The surface this antibody covers on its target, a DUF1330 domain-containing protein from Chloroflexota, is largely helical, with acidic side chains set among small hydrophobic ones. Beside the helices, strands offer methionine and aromatic side chains.

Target sequence: MPGYFMGMVHGIKDEATFGAYHDVAVPIIEAAGGKMVWFSQDIQAADGDWAPMAMVLFEFESSEQAHKWYNSPEYQAVIGQRLSSTDSNTVFINVE

Starting antibody Fv: VH: QVQLVQSGAEVKKPGSSVKVSCKASGYTFTTYFDSWVRQAPGQGLEYLGIILSNSGSANYNEKFKGRVTITADKSTSTAYMELSSLRSEDTAVYYCARYDLDPEEGTSGINVWGQGTMVTVSS VL: DVVMTQSPLSLPVTLGQPASISCRSSQSLLFINIADYLYWFQQRPGQSPRRLIYKGSNRDSGVPDRFSGSGSGTDFTLKISRVEAEDVGVYYCMQDLFAPYTFGQGTKLEIK

Here is the predicted structure of the unmutated complex.
């Protein structure tokens, strides 16, 4: 069963730091077996006024592999850059 | 200054495999990405896959998944690309390309290329 | 896959004159107004590719200032202000925002 990881960026506090994160985070995810299913910066609220600036979906062969990547030393070395530079949320998603 | 030195040219028969090496001369960085790109005669550049040196994790262009294997030996700063079940259309120059990872500053992408390895597949 | 389309594919230029190469991507390469993940490479005859420009407009160390990159999103340009004999070769644009990484078809620059 595939596992998914979704990121949502609501705002950016420090563009330089987030840029440095993005430069390395995507290749790290890809090398760990993550595949970008989609990425969008064109998100419009259907109702209300909630819409992230950007959203991304990554697919892994399993949820276990997605969690292994997230907790990997390589990703954990850079996660602080995203957390400090953005207002963002991330989730793991399982689909049965 | 890092230079990438690849193994020598190879002539192979259809159905066989080839393994190309790519060694950084000088000293090693703690972590780097090594990618592989090929160029058929008179054609453009085609991406094969990437490896993260620290973990040994690799990912491949779907076109080549199942035939290509990329590995790294961090202790010798050497990466390898193996392509199996060779066909005549696999005749190409194979390049390794690397970029060093700096978690604090990010990366500027692929910047250092090896000299290329000609692989000829003929019966 | 993101399609990278270069124009022209063949570019004969008189020595000392400017040259301009266009690259267009099928998807925007601009990441959240921070950077365009677009690169330019030069491949001289018989040599491996050499990077000239990274992230749209940043010139690599050791690359002459007659080379410049411009554009954003889907449309990018590499310019050579005054072509020299050593500039003969094939020029490629590349993107690495979306896997698989993809290259333009190449533009062959020749001195006429």
């Amino acid at each position: 069963m595939p596992g998914y990881f979704m990121g949502m960026v609501h705002g950016i506090k420090d563009e330089a730091t987030f840029g440095a994160y993005h430069d390395v985070a995507v290749p790290i995810i890809e090398a760990a077996g993550g595949k970008m299913v989609w990425f969008s910066q064109d998100i419009q609220a259907a109702d209300g006024d909630w819409a992230p600036m950007a959203m991304v979906l990554f697919e892994f062969e399993s949820s276990e592999q997605a969690h292994k990547w997230y907790n990997s030393p390589e990703y954990q070395a850079v996660i602080g850059q995203r957390l400090s530079s953005t207002d963002s949320n991330t989730v793991f998603i399982n689909v049965e | 200054q890092v230079q990438l030195v690849q193994s020598g040219a190879e002539v192979k028969k259809p159905g066989s495999s080839v393994k190309v090496s790519c060694k950084a001369s000088g000293y090693t960085f703690t972590t780097y990405f090594d990618s592989w790109v090929r160029q058929a005669p008179g054609q453009g550049l085609e991406y094969l896959g990437i490896i993260l040196s620290n973990s040994g994790s690799a990912n491949y262009n779907e076109k080549f998944k199942g035939r290509v294997t990329i590995t790294a030996d961090k202790s010798t700063s050497t990466a390898y690309m193996e392509l199996s079940s060779l066909r005549s259309e696999d005749t190409a120059v194979y390049y390794c390309a690397r970029y060093d990872l700096d978690p604090e500053e990010g990366t500027s992408g692929i910047n250092v290329w090896g000299q290329g390895t000609m692989v000829t597949v003929s019966s | 896959d993101v399609v990278m389309t270069q124009s022209p594919l063949s570019l004969p230029v008189t020595l000392g004159q400017p040259a301009s190469i266009s690259c267009r991507s099928s998807q925007s390469l601009l990441f959240i107004n921070i950077a365009d993940y677009l690169y330019w490479f030069q491949q001289r005859p018989g040599q491996s590719p050499r990077r000239l420009i990274y992230k749209g407009s940043n010139r690599d160390s050791g690359v002459p200032d007659r080379f410049s990159g411009s554009g954003s999103g889907t449309d990018f340009t590499l310019k050579i202000s005054r072509v020299e004999a050593e500039d003969v070769g094939v020029y490629y644009c590349m993107q690495d925002l979306f896997a698989p990484y993809t290259f333009g078809q190449g533009t062959k620059l020749e001195i006429k």

Every structure and binding outcome here is a model's prediction, and none has been measured. Antibody residues carry H: or L: for the heavy or light chain and are numbered sequentially along each chain; target residues have no prefix. Each design is built on, and compared with, the best so far, called the parent.

Checked in silico, H:leucine 101 to isoleucine with L:leucine 97 to phenylalanine looks like a large upgrade. In CDR-L3, L:Leu97 only grazes His22 and Met36, whereas L:Phe97 rests against Met36 and Phe39. In CDR-H3, H:Ile101 meets Val24 as the leucine did. Nearby, L:Ala99 and L:Tyr101 settle onto Glu30, while L:Ile32 trades its packing against Gln41 and Ala54 for Met53. An aromatic ring suits methionine and phenylalanine neighbours and plausibly helps, though neither mutation is tested alone. Both carry forward into the new parent.

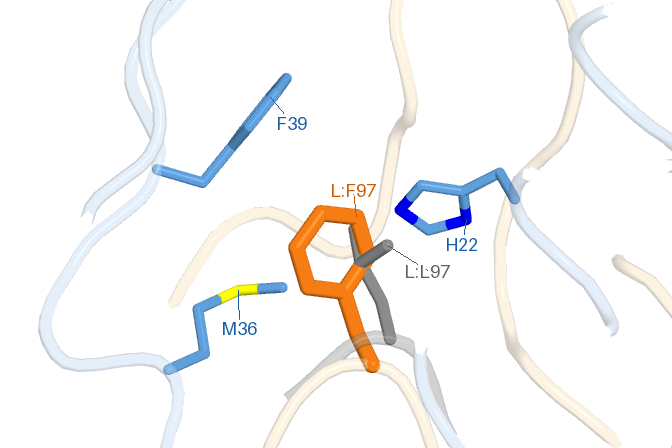
L:leucine 97 to phenylalanine, with the old side chain gray, the new one orange, and target residues His22, Met36 and Phe39 blue. Dashes in these pictures mark polar contacts in a single prediction; the text counts only contacts that most of the models share.

H:tyrosine 32 to histidine with L:isoleucine 32 to phenylalanine has a roughly neutral influence on predicted binding. Neither CDR-H1 residue touches the target consistently. In CDR-L1, L:Phe32 keeps isoleucine's contacts with Ile12 and Met53 and its backbone hydrogen bond to Gln41, and spreads onto Val9, Phe18 and Ala54. Lost packing between L:Phe97 and Met36, and between L:Tyr101 and Glu30, may offset that wider reach. The parent stays.

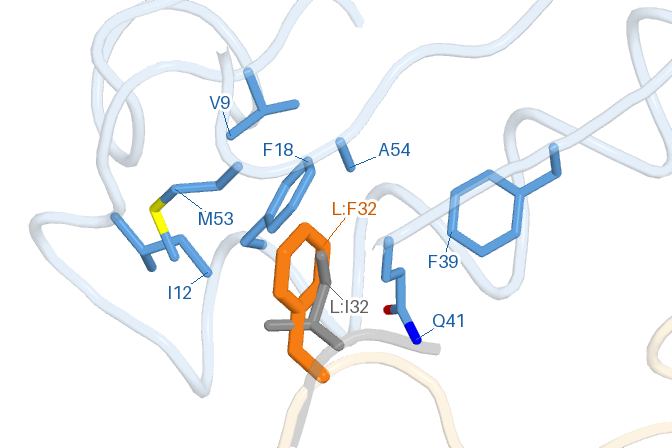
L:isoleucine 32 to phenylalanine, among target residues Val9, Ile12, Phe18, Gln41, Met53 and Ala54.

The computed outcome for H:asparagine 59 to tryptophan with L:lysine 55 to tyrosine is a large loss. H:Asn59, in CDR-H2, hydrogen bonds to the backbone of Glu30; tryptophan lies against that residue without the bond. In CDR-L2, the salt bridge from L:Lys55 to Asp23 becomes a hydrogen bond from an uncharged tyrosine. Either change in polar pairing could be costly, and neither mutation is kept.

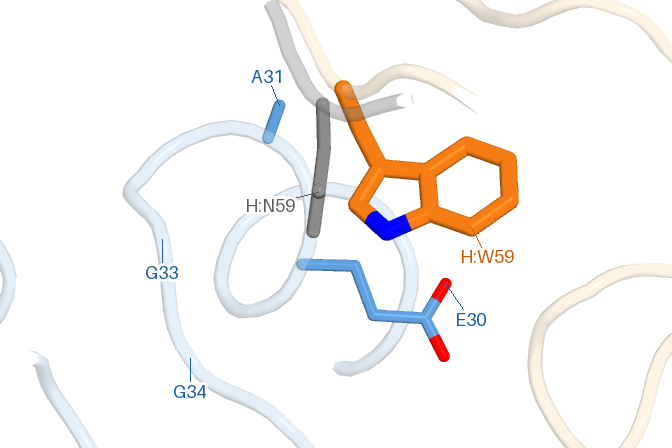
H:asparagine 59 to tryptophan, beside target residues Glu30, Ala31, Gly33 and Gly34.

Here L:isoleucine 34 to threonine and L:phenylalanine 97 to tryptophan are examined. Predicted binding is greatly diminished. L:Ile34, in CDR-L1, lies across Glu15, Phe18 and Gly19, but the smaller, polar threonine retains only Glu15. L:Trp97 meets Met36 and Phe39, gaining no partner for its bulk. Reduced hydrophobic cover on the helix is a likely cause, though the larger ring may also fit less well.

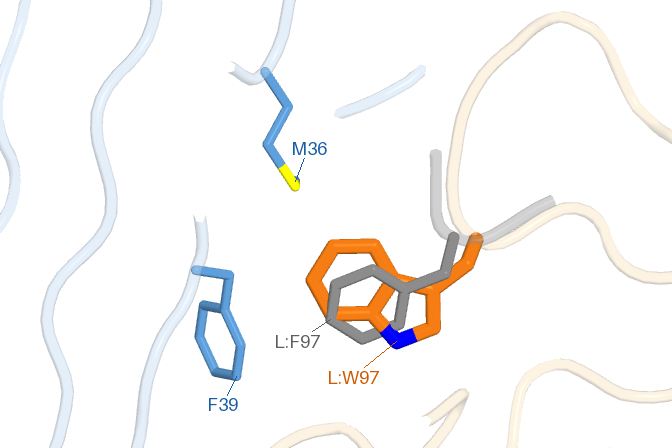
L:phenylalanine 97 to tryptophan, with target residues Met36 and Phe39.

Modelled together, H:asparagine 59 to threonine, H:threonine 107 to asparagine and L:isoleucine 34 to alanine look like a downgrade. H:Thr59 touches Glu30 and Ala31 but lacks the hydrogen bond to Glu30, and the neighbouring backbone bond between H:Ala58 and Ala31 disappears. In CDR-H3, H:Asn107 only brushes Asp23, against which the threonine rested, and L:Ala34 hardly reaches the helix. Every mutated site loosens, so the cost may be shared.

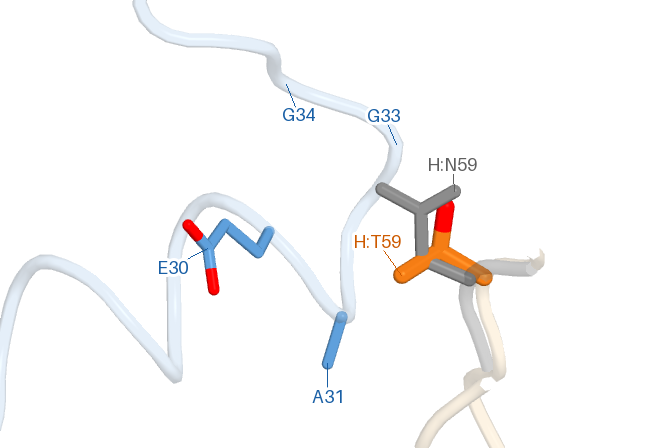
H:asparagine 59 to threonine, near target residues Glu30, Ala31, Gly33 and Gly34.

Within the heavy-chain loops, H:serine 55 to valine with H:isoleucine 101 to methionine is predicted to disfavor binding. H:Ser55 has a glancing contact with Glu74 that valine does not maintain. H:Met101 keeps Val24 and extends to Ile28. The contacts do not readily explain the loss, although ordering a flexible methionine could cost more than its extra reach returns.

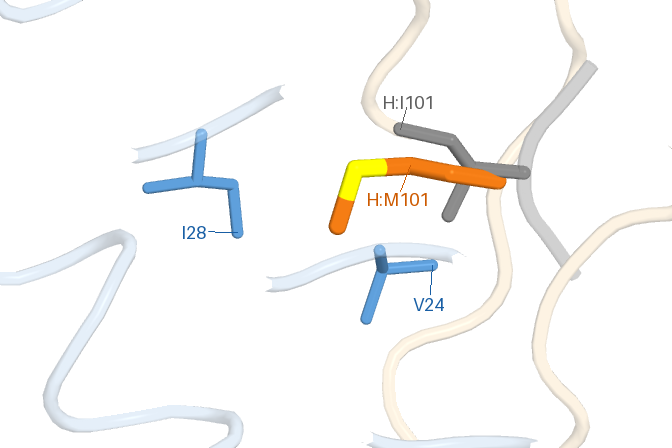
H:isoleucine 101 to methionine, with target residues Val24 and Ile28.

Against the parent, the predicted outcome for H:asparagine 59 to histidine, L:isoleucine 32 to asparagine and L:phenylalanine 97 to valine is a large loss. The model cannot place this antibody reliably, so its new contacts are unknown. In the parent, these residues hold the Glu30 backbone, the Ile12 and Met53 patch, and the Met36 and Phe39 patch, respectively. Altering a hydrogen bond partner while making one hydrophobic anchor polar and another smaller may remove too much support.

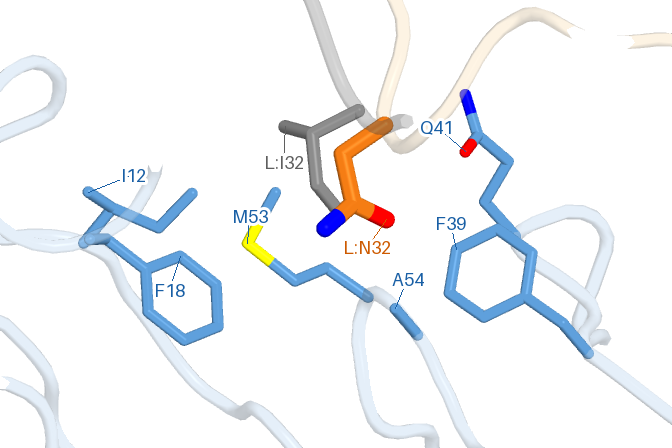
L:isoleucine 32 to asparagine, laid onto the parent's pose, with target residues Ile12, Phe18, Gln41 and Met53.

This design examines H:serine 57 to methionine, H:threonine 107 to histidine and L:tyrosine 37 to asparagine. Computed binding is diminished. L:Tyr37, in CDR-L1, both touches and hydrogen bonds to His22 and Asp23; the shorter asparagine holds only His22. H:His107 also slips to the margin of Asp23. In CDR-H2, H:Met57 adds Ala32 to serine's contact with Ala31, and H:Tyr47 and H:Ile50 engage Glu30, but these additions apparently fail to make up for the looser hold on Asp23.

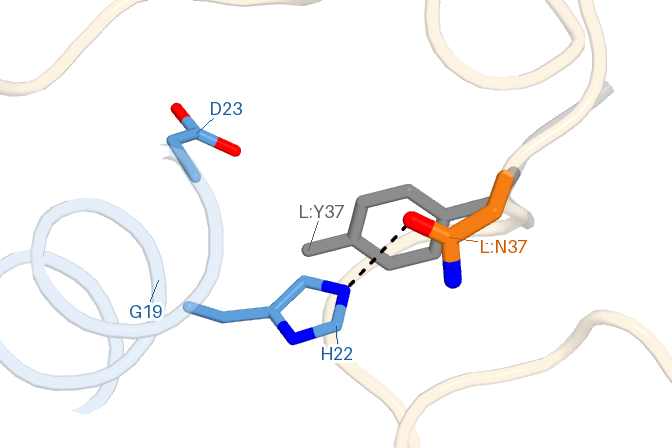
L:tyrosine 37 to asparagine, beside target residues Gly19, His22 and Asp23.

Checked computationally, H:serine 57 to phenylalanine with L:isoleucine 34 to arginine looks like a severe downgrade. H:Phe57 reaches beyond Ala31 to Ala32 and Ser72. L:Arg34 lies on Ala16 and Gly19, leaving Glu15 and Phe18. Notice that placing a positive charge near Glu15 yields no salt bridge in the model. The lost isoleucine packing may matter, as may the added bulk in CDR-H2.

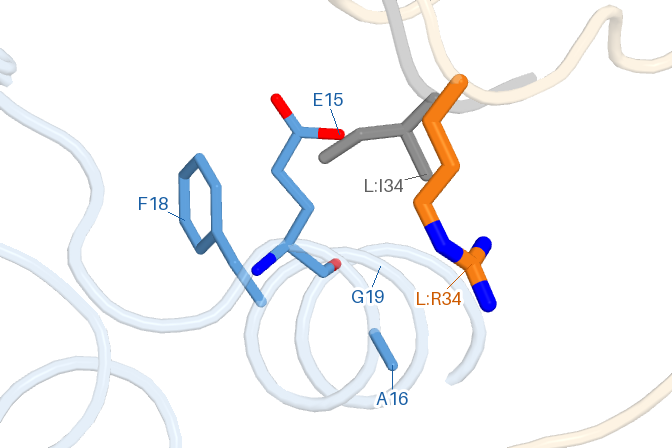
L:isoleucine 34 to arginine, with target residues Glu15, Ala16, Phe18 and Gly19.

Within the light-chain loops, L:tyrosine 37 to methionine with L:tyrosine 101 to phenylalanine strongly disfavors predicted binding. L:Met37 still touches His22 but gives up Asp23 and the hydrogen bonds to both. In CDR-L3, L:Phe101 stays against Glu30 without the hydroxyl that bonded to it. This suggests that covering these polar residues is insufficient unless they also receive hydrogen bond partners in place of water.

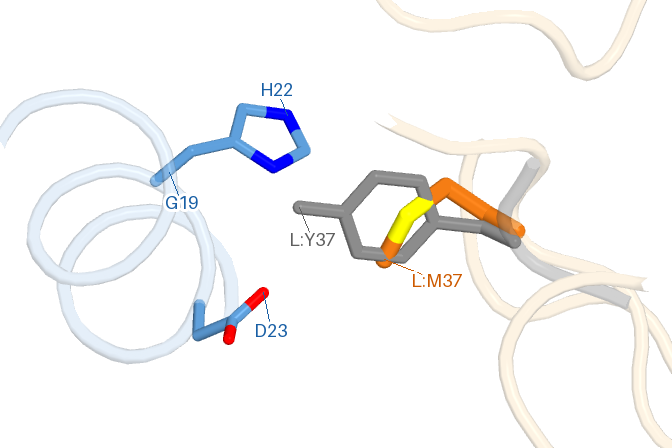
L:tyrosine 37 to methionine, near target residues Gly19, His22 and Asp23.

The modelled outcome for H:serine 57 to valine with L:leucine 30 to threonine is a large loss. L:Thr30, like the leucine, only skims Phe39 and Gln41. H:Val57 adds contact with Ala32, but the H:Ala58 backbone bond to Ala31 is lost, and L:Ile34 leaves Gly19. A branched side chain may hinder the close approach of the backbones, although a contribution from L:Thr30 cannot be excluded.

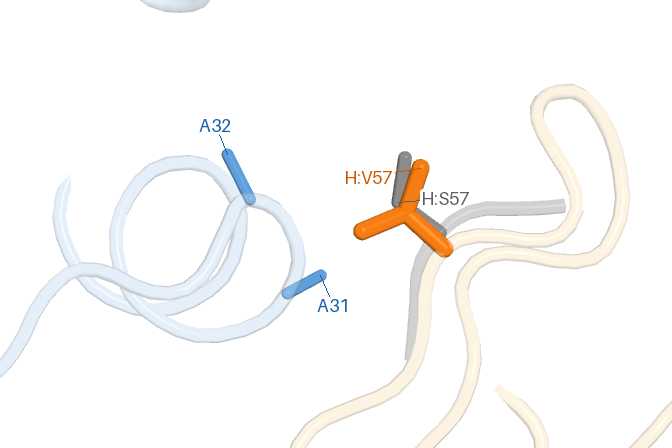
H:serine 57 to valine, with target residues Ala31 and Ala32.

Here the mutations are L:phenylalanine 31 to tyrosine and L:isoleucine 34 to leucine. Predicted binding is diminished. L:Tyr31 keeps the ring's contacts with Phe18, His22 and Phe39, while L:Leu34 keeps Glu15 and Phe18 but misses Gly19. Elsewhere, L:Ile32 loses Met53 and L:Phe97 loses Met36, though each finds another partner. Even conservative changes can matter, perhaps through a hydroxyl in nonpolar surroundings or altered branching against the helix.

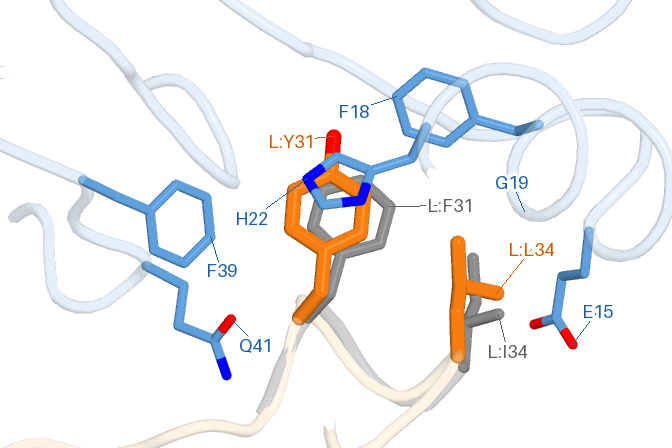
L:phenylalanine 31 to tyrosine and L:isoleucine 34 to leucine, with target residues Glu15, Phe18, Gly19, His22 and Phe39.

In silico, H:serine 57 to isoleucine with L:isoleucine 32 to tryptophan looks like a major downgrade. H:Ile57 touches Ala32 as well as Ala31. L:Trp32 preserves the old contacts and adds packing against Gln41, but nearby L:Ile34 loses Phe18. The large indole may displace its neighbour, or the heavy-chain site may again be poorly suited to bulk; this design cannot distinguish the two.

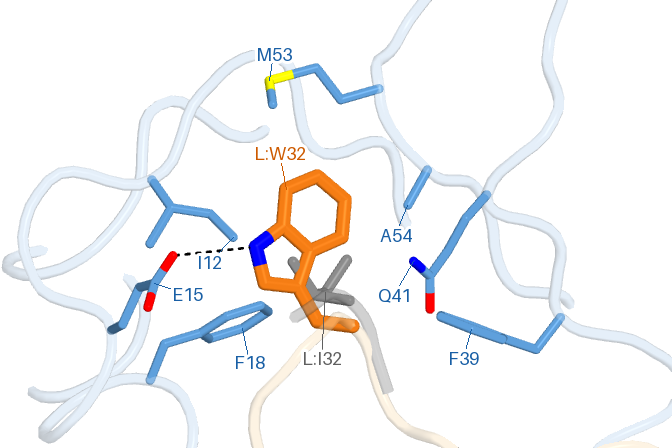
L:isoleucine 32 to tryptophan, among target residues Ile12, Phe18, Gln41 and Met53.

Combining H:asparagine 59 to arginine, L:phenylalanine 31 to threonine and L:lysine 55 to isoleucine is expected to disfavor binding strongly. No dependable arrangement of the complex emerges, so any explanation rests on the parent. The mutations remove the amide bonded to Glu30, the ring among Phe18, His22 and Phe39, and the charge paired with Asp23. Any of these could contribute.

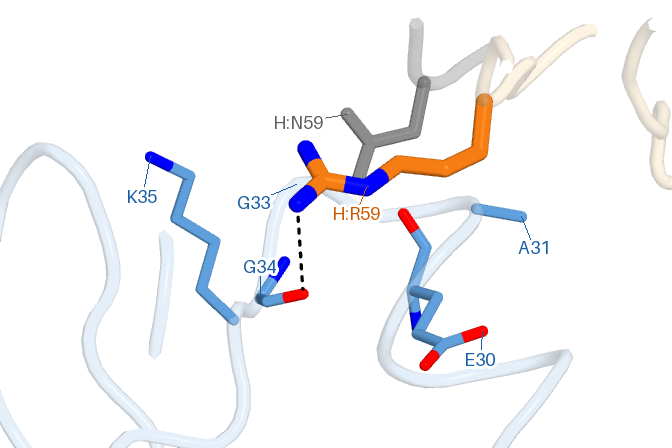
H:asparagine 59 to arginine, with target residues Glu30, Ala31, Gly33, Gly34 and Lys35.

The predicted outcome for H:serine 57 to glycine, H:tyrosine 99 to aspartate and L:alanine 99 to phenylalanine is a gain over the parent. H:Gly57 only brushes Ala31, and H:Asp99 gives up tyrosine's faint contact with Pro27. L:Phe99 meets Glu30 as alanine did, now offering a broad ring. H:Asn59 gains a hydrogen bond to the Gly34 backbone, and L:Phe97 adds His22. Glycine may let CDR-H2 settle while the ring improves packing, but no mutation can be credited individually. All three are kept.

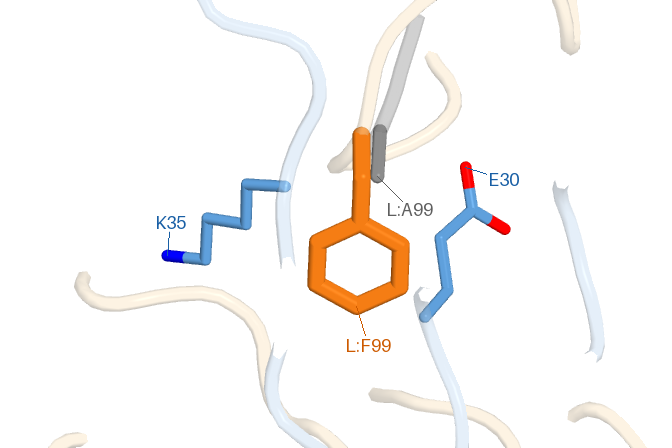
L:alanine 99 to phenylalanine, beside target residues Glu30 and Lys35.

This design is the best overall, with a confidently modelled interface and far better predicted binding than the start. It carries H:Gly57, H:Asp99, H:Ile101, L:Phe97 and L:Phe99.

Final antibody Fv: VH: QVQLVQSGAEVKKPGSSVKVSCKASGYTFTTYFDSWVRQAPGQGLEYLGIILSNSGGANYNEKFKGRVTITADKSTSTAYMELSSLRSEDTAVYYCARDDIDPEEGTSGINVWGQGTMVTVSS VL: DVVMTQSPLSLPVTLGQPASISCRSSQSLLFINIADYLYWFQQRPGQSPRRLIYKGSNRDSGVPDRFSGSGSGTDFTLKISRVEAEDVGVYYCMQDFFFPYTFGQGTKLEIK

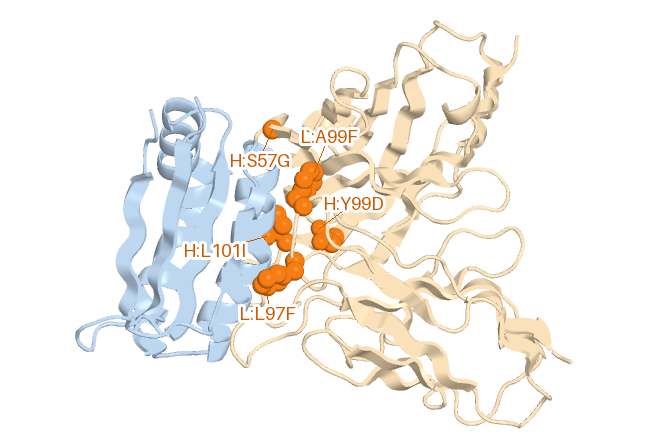
The whole final complex, with the target pale blue, the antibody pale orange and side chains that differ from the start as orange spheres.

For this target, the predictions favor well-fitted hydrophobic side chains on the light chain: L:Phe31 among Phe18, His22 and Phe39, L:Phe97 over Met36 and Phe39, and L:Ile34 along Glu15, Phe18 and Gly19. Beside Ile12, either L:Ile32 or L:Phe32 appears acceptable. They also favor specific polar partners: L:Tyr37 for His22 and Asp23, positively charged L:Lys55 and compact H:Thr107 for Asp23, and L:Tyr101 and H:Asn59 for Glu30. H:Ile101 covers Val24, and H:Ala58 bonds to Ala31 through its backbone. H:Phe33 on Pro27 and Ile28, H:Leu52 on Glu74, H:Pro103 at Gln81 and L:Phe98 on Met36 complete the interface, though their importance is untested.

Because the mutations come in groups, the cautions are inferences too. The predictions favor keeping H:57 as small as serine or glycine, and they weigh against replacing L:Ile34 or H:Asn59, enlarging L:32 or L:97 to tryptophan, and trading the hydrogen bonds or salt bridge at Asp23 and Glu30 for more surface contact.